Target, a DUF2147 domain-containing protein from Sphingobacteriaceae: MGIKNHFMSQFLRFCICLLCCTQSFVAFSFQSEDDILGTWVSEKKNVVINVYKDKGEFRAKILWFNDRDDPSQPRATRKDIHNPDESLRDRLIIGMDVLEGLTFNPKSHRWEKGKIYDPRHGKYWSSVVYFNKKNQMEVKGYWKFEFLSQTLAFDRYKK

Starting design, a 63-residue minibinder: QELGGEELAEMERELDAINAQLPSNAAERRAETEATIAKYGLSEEEAERYRMLALSFLYRSPQ

Here is the predicted structure of the unmutated complex.
């Protein structure tokens, strides 16, 4: 009586533990560094980016931006004319990288050591990416000190 | 996963319609920027860099 009930209880606890471990391990794997991949729309609806992975780092290319700031340079043909590198000034803004060099840090759960590029002013800033309390992808730009920063929140584009 | 051509065109139409109605917030962003500069006592170089950073993140040109 007691031995059979003891073995069944231990077997059940063992099976539950294995199931919990496998589910936790799989969920953690899918929710780690690849969570920022895909197409994202800024909360302010002024830019759309596609986050992709290349050679061990995360990057983002611009798919769309609000071009009402200068109607004489439509989005489809607007070039990166303010880039500090003259050799890049003839490139289209559509399709260029605006985030680069991001690497996932599992301790902080952030994508860190990146750079963000502003083509309107030809400026590069240090950047980190993380999920905020609203579960939006938040892109932070800063110079020198991370606490002196600006942020732009993104929602995943829904089909 | 990237958007297809038809999906991209639909997204563009939606965003263009939304952005036609967006208000400017440049004055509020500028005031917030100057308040931050004052709060932390930034040097002239730091303040100029922070102003440019704030302009880089402005979703609509003040012009």
């Amino acid at each position: 009586m007691g031995i059979k009930n003891h073995f069944m209880s231990q077997f059940l606890r063992f099976c539950i533990c294995l199931l919990c471990c496998t589910q936790s391990f799989v969920a953690f794997s899918f929710q780690s560094e690849d969570d920022i991949l895909g197409t994202w729309v800024s909360e302010k609806k002024n830019v759309v980016i596609n986050v992709y992975k290349d050679k061990g780092e995360f990057r983002a290319k611009i798919l769309w931006f609000n071009d009402r700031d200068d109607p004489s340079q439509p989005r489809a043909t607007r070039k990166d004319i303010h880039n500090p590198d003259e050799s890049l000034r003839d490139r289209l803004i559509i399709g260029m990288d605006v985030l680069e060099g991001l690497t996932f840090n599992p301790k902080s759960h952030r994508w860190e050591k990146g750079k963000i590029y502003d083509p309107r002013h030809g400026k590069y800033w240090s950047s980190v990416v993380y999920f905020n309390k609203k579960n939006q992808m938040e892109v932070k730009g800063y110079w020198k000190f991370e606490f002196l920063s600006q942020t732009l929140a993104f929602d995943r584009y829904k089909k | 996963q990237e958007l297809g051509g038809e999906e991209l065109a639909e997204m563009e139409r939606e965003l263009d319609a939304i952005n036609a109605q967006l208000p400017s917030n440049a004055a509020e962003r500028r005031a917030e920027t100057e308040a931050t500069i004052a709060k932390y006592g930034l040097s002239e170089e730091e303040a100029e860099r922070y102003r440019m950073l704030a302009l880089s993140f402005l979703y609509r040109s003040p012009q």

The site is formed by the target's strands and adjoining loops. In the starting design, the binder's first helix lies against target K45, V48, W64, R75 and Y157. Its second and third helices meet the target stretch from W143 to Q150, and the third also reaches H121, K123 and W125. The binder's C-terminal loop runs past target I116, D118 and L152 toward N46 and R68. All structures and outcomes described here are computed predictions, not measurements.

## Variant 1: F57P

Binder F57, in the C-terminal loop, rests against target I116, G141, Q150, T151 and L152. With proline here, the variant ranks far worse than the starting design. It has no reliably predicted pose, so its contacts cannot be read. Proline removes the aromatic ring and restricts the backbone, and either effect could unseat the loop.

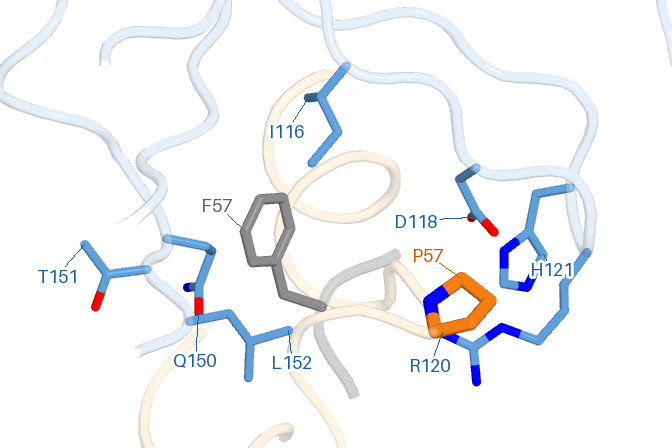
F57P is overlaid on the earlier pose near target I116, Q150 and L152, with the old side chain gray, the new one orange and target residues blue. Dashes in these pictures mark polar contacts in a single prediction; the text counts only contacts that most of the models share.

## Variant 2: L42A

Binder L42, in the loop before the third helix, touches target L148. Shortening it leaves the ranking about the same, and the change is not kept. Alanine only grazes L148, which suggests that this hydrophobic contact contributes little.

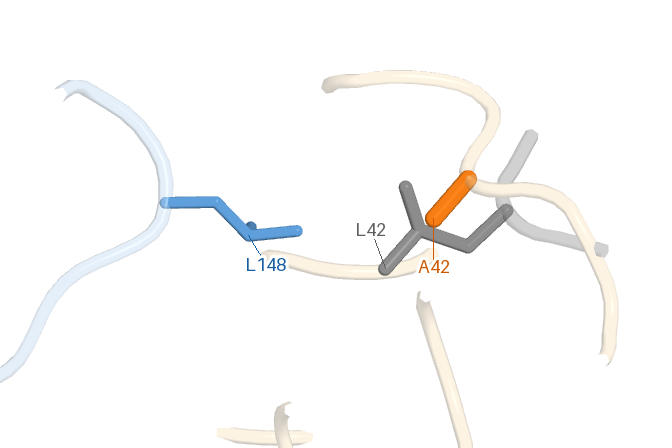
L42A is shown beside target L148.

## Variant 3: S56M

Binder S56 hydrogen bonds to target D118 and W125 through its side chain, and to R120 through its backbone. Methionine is predicted to impair binding. It lies against target I116, D118 and W125 but makes none of those bonds, and binder R29 loses its bond to target Q150. Added hydrophobic bulk apparently does not make up for a small polar group beside the aspartate.

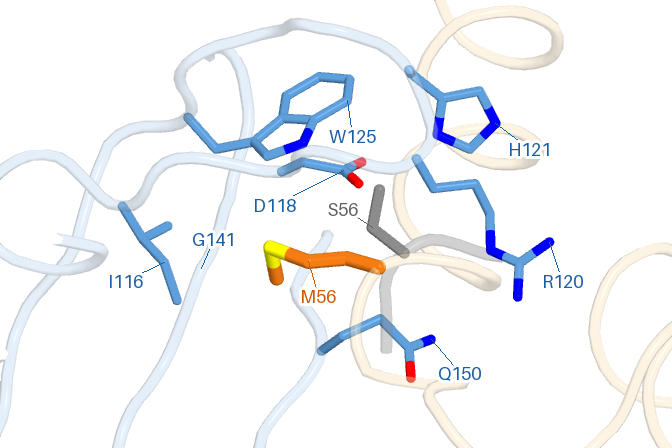
S56M is shown with target I116, D118, R120 and W125.

## Variant 4: Y59F

Binder Y59 lies against the target loop residues K44 and N46. Removing its hydroxyl is predicted to improve binding, and this variant becomes the best design so far. F59 sits in a hydrophobic pocket of target V47, I62, F65, I93 and P119, with a backbone hydrogen bond to N46, while binder L58 gains contact with target I116. The likely reason is that phenylalanine can enter this pocket without the cost of burying a polar group.

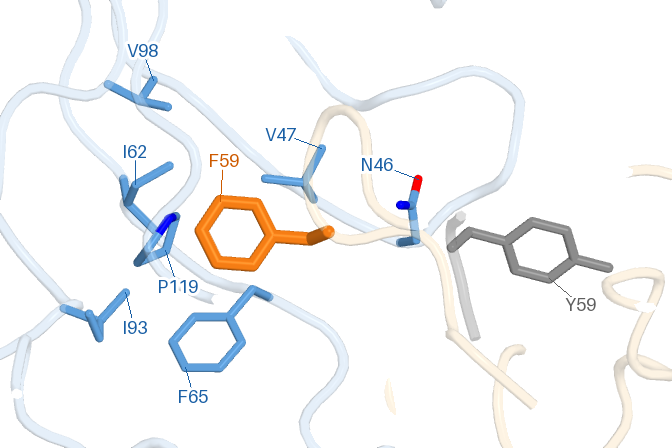
Y59F is shown, with the old binder overlaid on the new pose, among target N46, V47, I62, F65, I93 and P119.

## Variant 5: D16Y

Binder D16, on the first helix, forms a salt bridge with target R75. The tyrosine variant ranks worse than the best design so far. Its ring only brushes target W64, so it probably gives up a charge pair for very little packing.

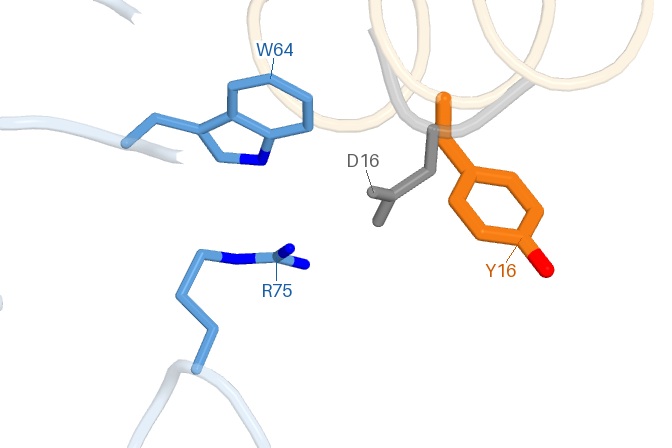
D16Y is shown with target W64 and R75.

## Variant 6: L53T

Binder L53, on the third helix, nestles among target W125, G141, Y142, S149 and Q150. Threonine here is predicted to impair binding severely. It reaches only W125 and Y142. A shorter, more polar side chain probably leaves this recess underfilled, and threonine's branching also suits a helix less well.

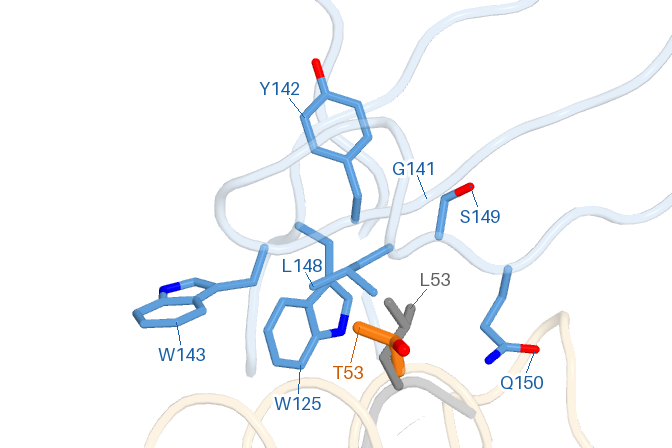
L53T is shown with target W125, G141, Y142, S149 and Q150.

## Variant 7: D16W

Tryptophan now replaces binder D16, the salt-bridge partner of target R75. The variant ranks worse. The new ring lies against target R68, and binder Q1 and N19 gain hydrogen bonds elsewhere. Both aromatic replacements lose the pairing with R75, which suggests that charge is worth more here than surface area.

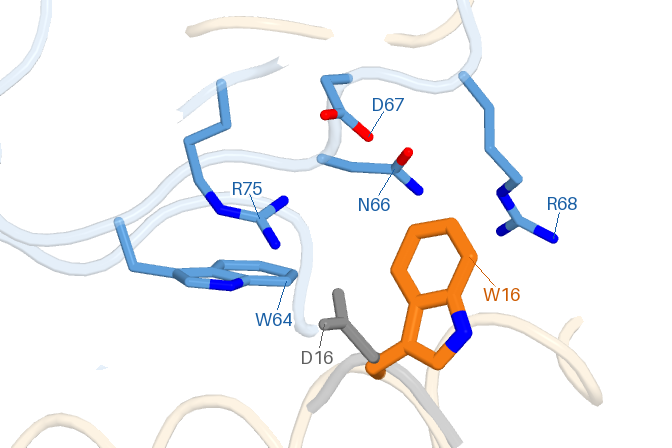
D16W is shown with target W64, D67, R68 and R75.

## Variant 8: L53A

This change trims binder L53, which spans the recess between target W125 and Q150, to a methyl group. The result ranks far worse. Alanine keeps only the contact with W125. Because alanine favors helices and is nonpolar, lost packing is the simplest explanation it shares with threonine.

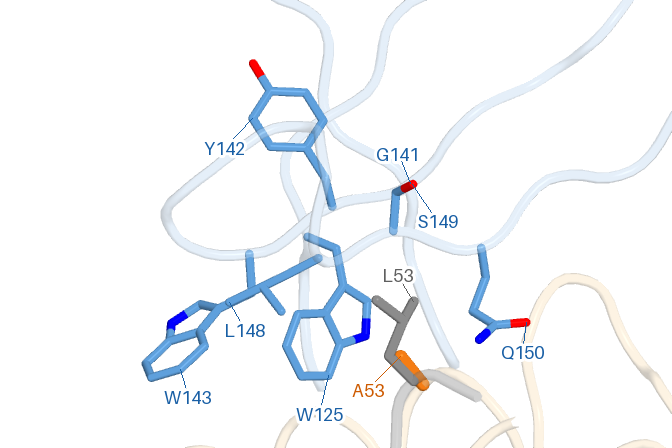
L53A is shown with target W125, G141, Y142, S149 and Q150.

## Variant 9: F59R

In the best design so far, binder F59 occupies the pocket lined by target V47, I62, F65, I93 and P119. Arginine is predicted to impair binding greatly. It makes only glancing contact with target N46 and L152, and the backbone bond to N46 is gone. Like the earlier tyrosine, it stays out of the pocket, consistent with a site that disfavors polar or charged groups.

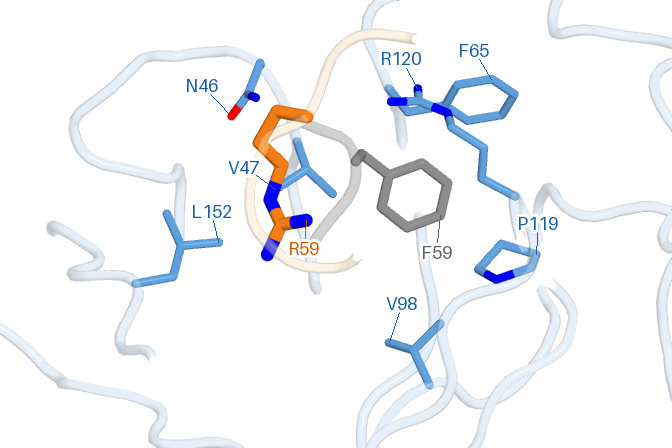
F59R is shown with target N46, V47, F65, P119 and L152.

## Variant 10: M11A

Binder M11, on the first helix, contacts target V48 and Y157. With alanine, the design ranks worse. The contact with Y157 remains but V48 is out of reach, so methionine's length probably helps seat this helix on the target's strands.

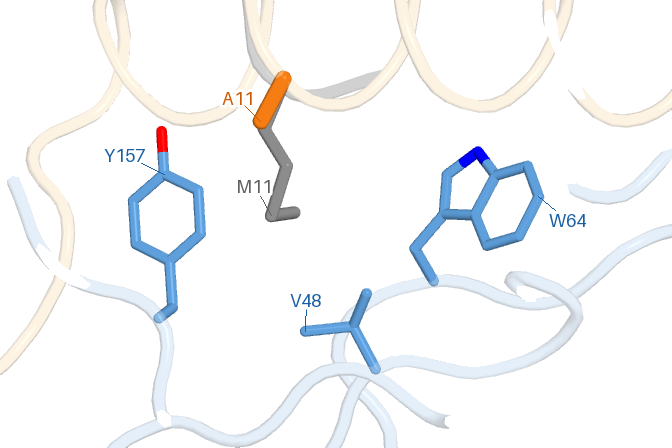
M11A is shown with target V48, W64 and Y157.

## Variant 11: F57H

Binder F57 at this stage lies against target I116, the strand from V139 to G141, and Q150 to L152. A large drop in ranking follows the change to histidine. H57 leaves that surface and touches only target F65. A ring alone appears insufficient, and the position probably needs the size and hydrophobicity of phenylalanine.

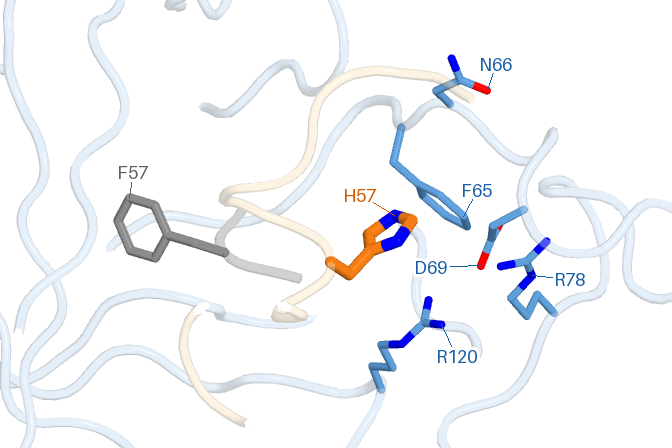
F57H is shown, with the old binder overlaid on the new pose, near target F65, N66, D69 and R120.

## Variant 12: Q63S

Binder Q63, the C-terminal residue, makes only slight contact with target R68. Serine leaves predicted binding essentially unchanged and is not carried forward. It has no consistent target contact, as would be expected of a loose chain end.

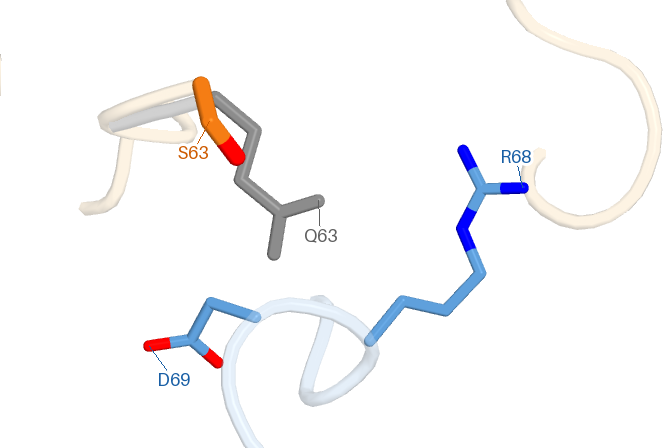
Q63S is shown near target R68 and D69.

## Variant 13: M52Q

Binder M52, on the third helix, lies against target H121, K123 and W125. The glutamine variant ranks better and becomes the best design so far, with Y59F retained. Q52 touches only W125, and binder S56 regains contact with that same tryptophan. An amide may be comfortable on this partly polar edge, but the contacts do not clearly explain the gain.

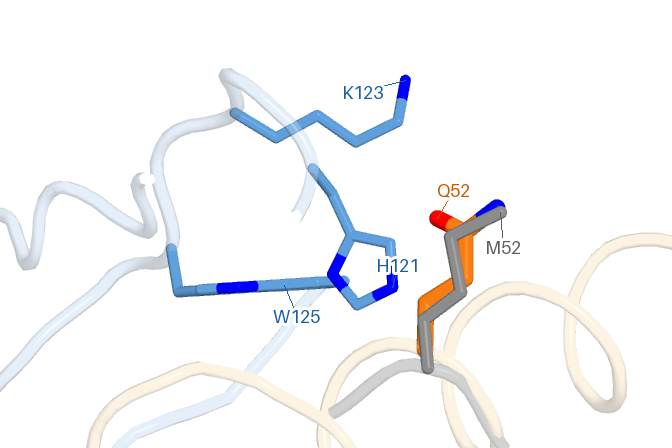
M52Q is shown with target H121, K123 and W125.

## Variant 14: L58Y

Binder L58 sits against target V47, V98 and I116, and its backbone hydrogen bonds to N46. Tyrosine is predicted to impair binding sharply. Y58 loses all of these contacts and instead makes a backbone bond to target R120. Binder F57, which in the best design so far has shifted to target I62 and F65, loses those partners too. The larger, hydroxyl-bearing ring probably does not fit the aliphatic patch and displaces the loop.

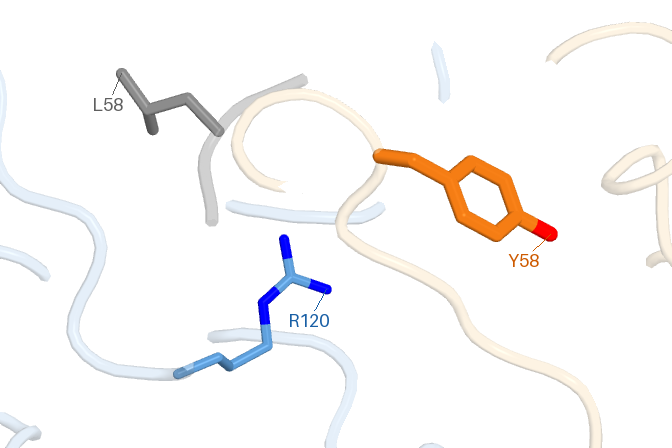
L58Y is shown, with the old binder overlaid on the new pose, beside target R120.

## Variant 15: Q52L

Leucine replaces binder Q52, whose contact is with target W125. The two designs rank about equally, and glutamine stays. L52 touches target H121, K123 and W125, as methionine did, so the extra contacts bring no evident benefit. Since a nonpolar residue matches glutamine, polarity alone is unlikely to explain the earlier gain.

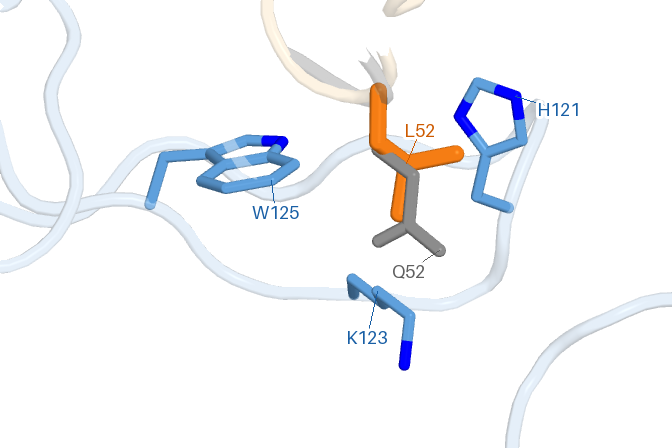
Q52L is shown with target H121, K123 and W125.

## Variant 16: E12S

Binder E12, on the first helix, rests against target W64. Serine is predicted to improve binding, and it joins M52Q and Y59F in the best design so far. S12 hydrogen bonds to target W64 and R75, and binder M11 now reaches W64 as well. The small side chain probably lets the helix settle closer while supplying a well-placed hydroxyl. This seems to outweigh binder D16 coming near the like-charged target D67.

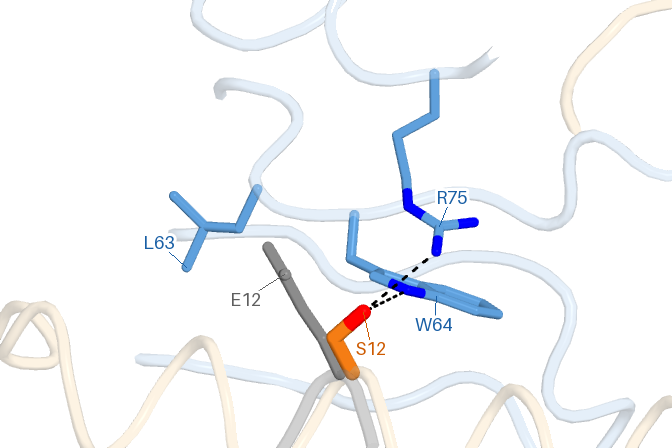
E12S is shown with target L63, W64 and R75.

## Variant 17: R29L

Binder R29, on the second helix, hydrogen bonds to target Q150 but also sits near the positive charge of target K44. The leucine variant ranks worse. L29 scarcely reaches Q150, and binder L53 also loses contact with that residue. The hydrogen bond appears to be worth more than relief from the charge repulsion, although other contacts shift too.

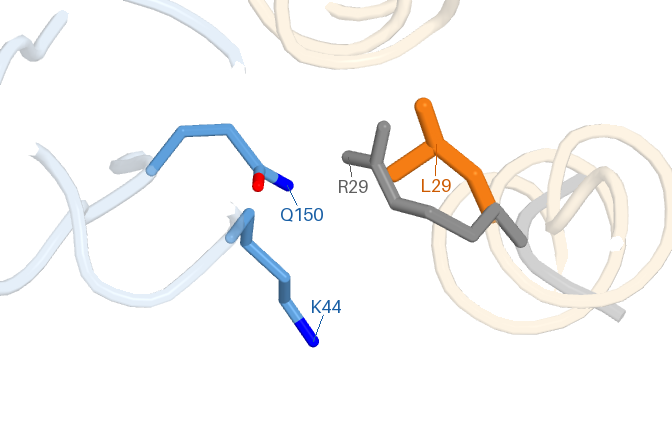
R29L is shown with target K44 and Q150.

## Variant 18: Q52N

This change shortens binder Q52, which touches target W125, by one methylene while keeping its amide. It is predicted to impair binding. N52 touches target H121 instead of W125. Methionine, glutamine and leucine all reach the tryptophan, so that contact may matter, and asparagine's weaker preference for helices could add to the loss.

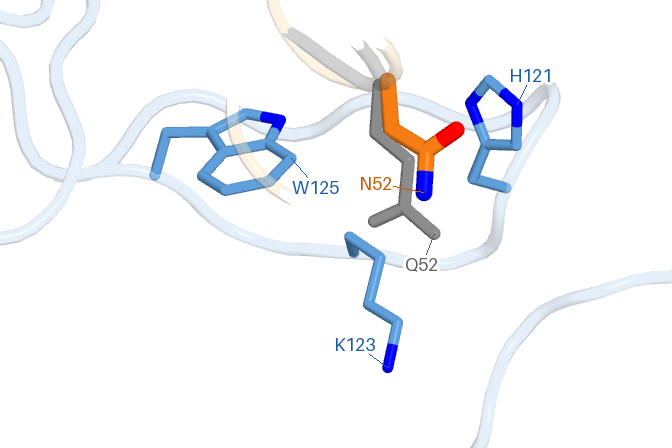
Q52N is shown with target H121, K123 and W125.

## The resulting design

The best design overall is variant 16, which carries E12S+M52Q+Y59F: QELGGEELAEMSRELDAINAQLPSNAAERRAETEATIAKYGLSEEEAERYRQLALSFLFRSPQ

It ranks far better than the starting design, and its interface is predicted with confidence. The C-terminal loop is arranged differently from when Y59F first appeared. Binder F57 now occupies the pocket of target I62, F65, I93 and P119, while binder F59 covers target I116, G141 and Q150 to L152. The rings have effectively traded places, so the need for both is better supported than either exact placement.

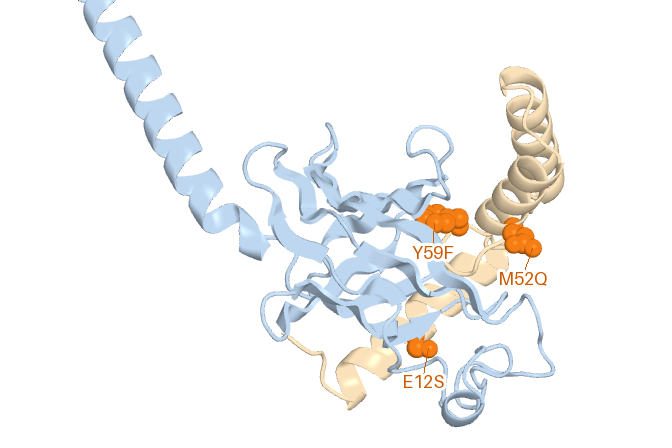
The final complex is shown with the target pale blue, the binder pale orange and the side chains changed from the start as orange spheres.

## What this target wants from a binder

The predictions favor a hydrophobic anchor made of binder F57, L58 and F59, covering the target surface from F65 through V47 and I116 to L152. They equally favor leucine at binder position 53, filling the recess beside target W125. The largest predicted losses come from shrinking L53 or from putting proline, polar rings or a charge into the anchor.

Around this core, the favored first helix has a long hydrophobic side chain at position 11 to reach target V48, serine at 12 to bond with W64 and R75, and aspartate rather than an aromatic at 16 to pair with R75. Arginine at binder position 29 is preferred to leucine beside target Q150. Position 52 does best with glutamine or leucine, which reach target W125, and serine is preferred to methionine at 56, next to target D118. Binder positions 42 and 63 tolerate the smaller residues tried and appear to carry little of the interface.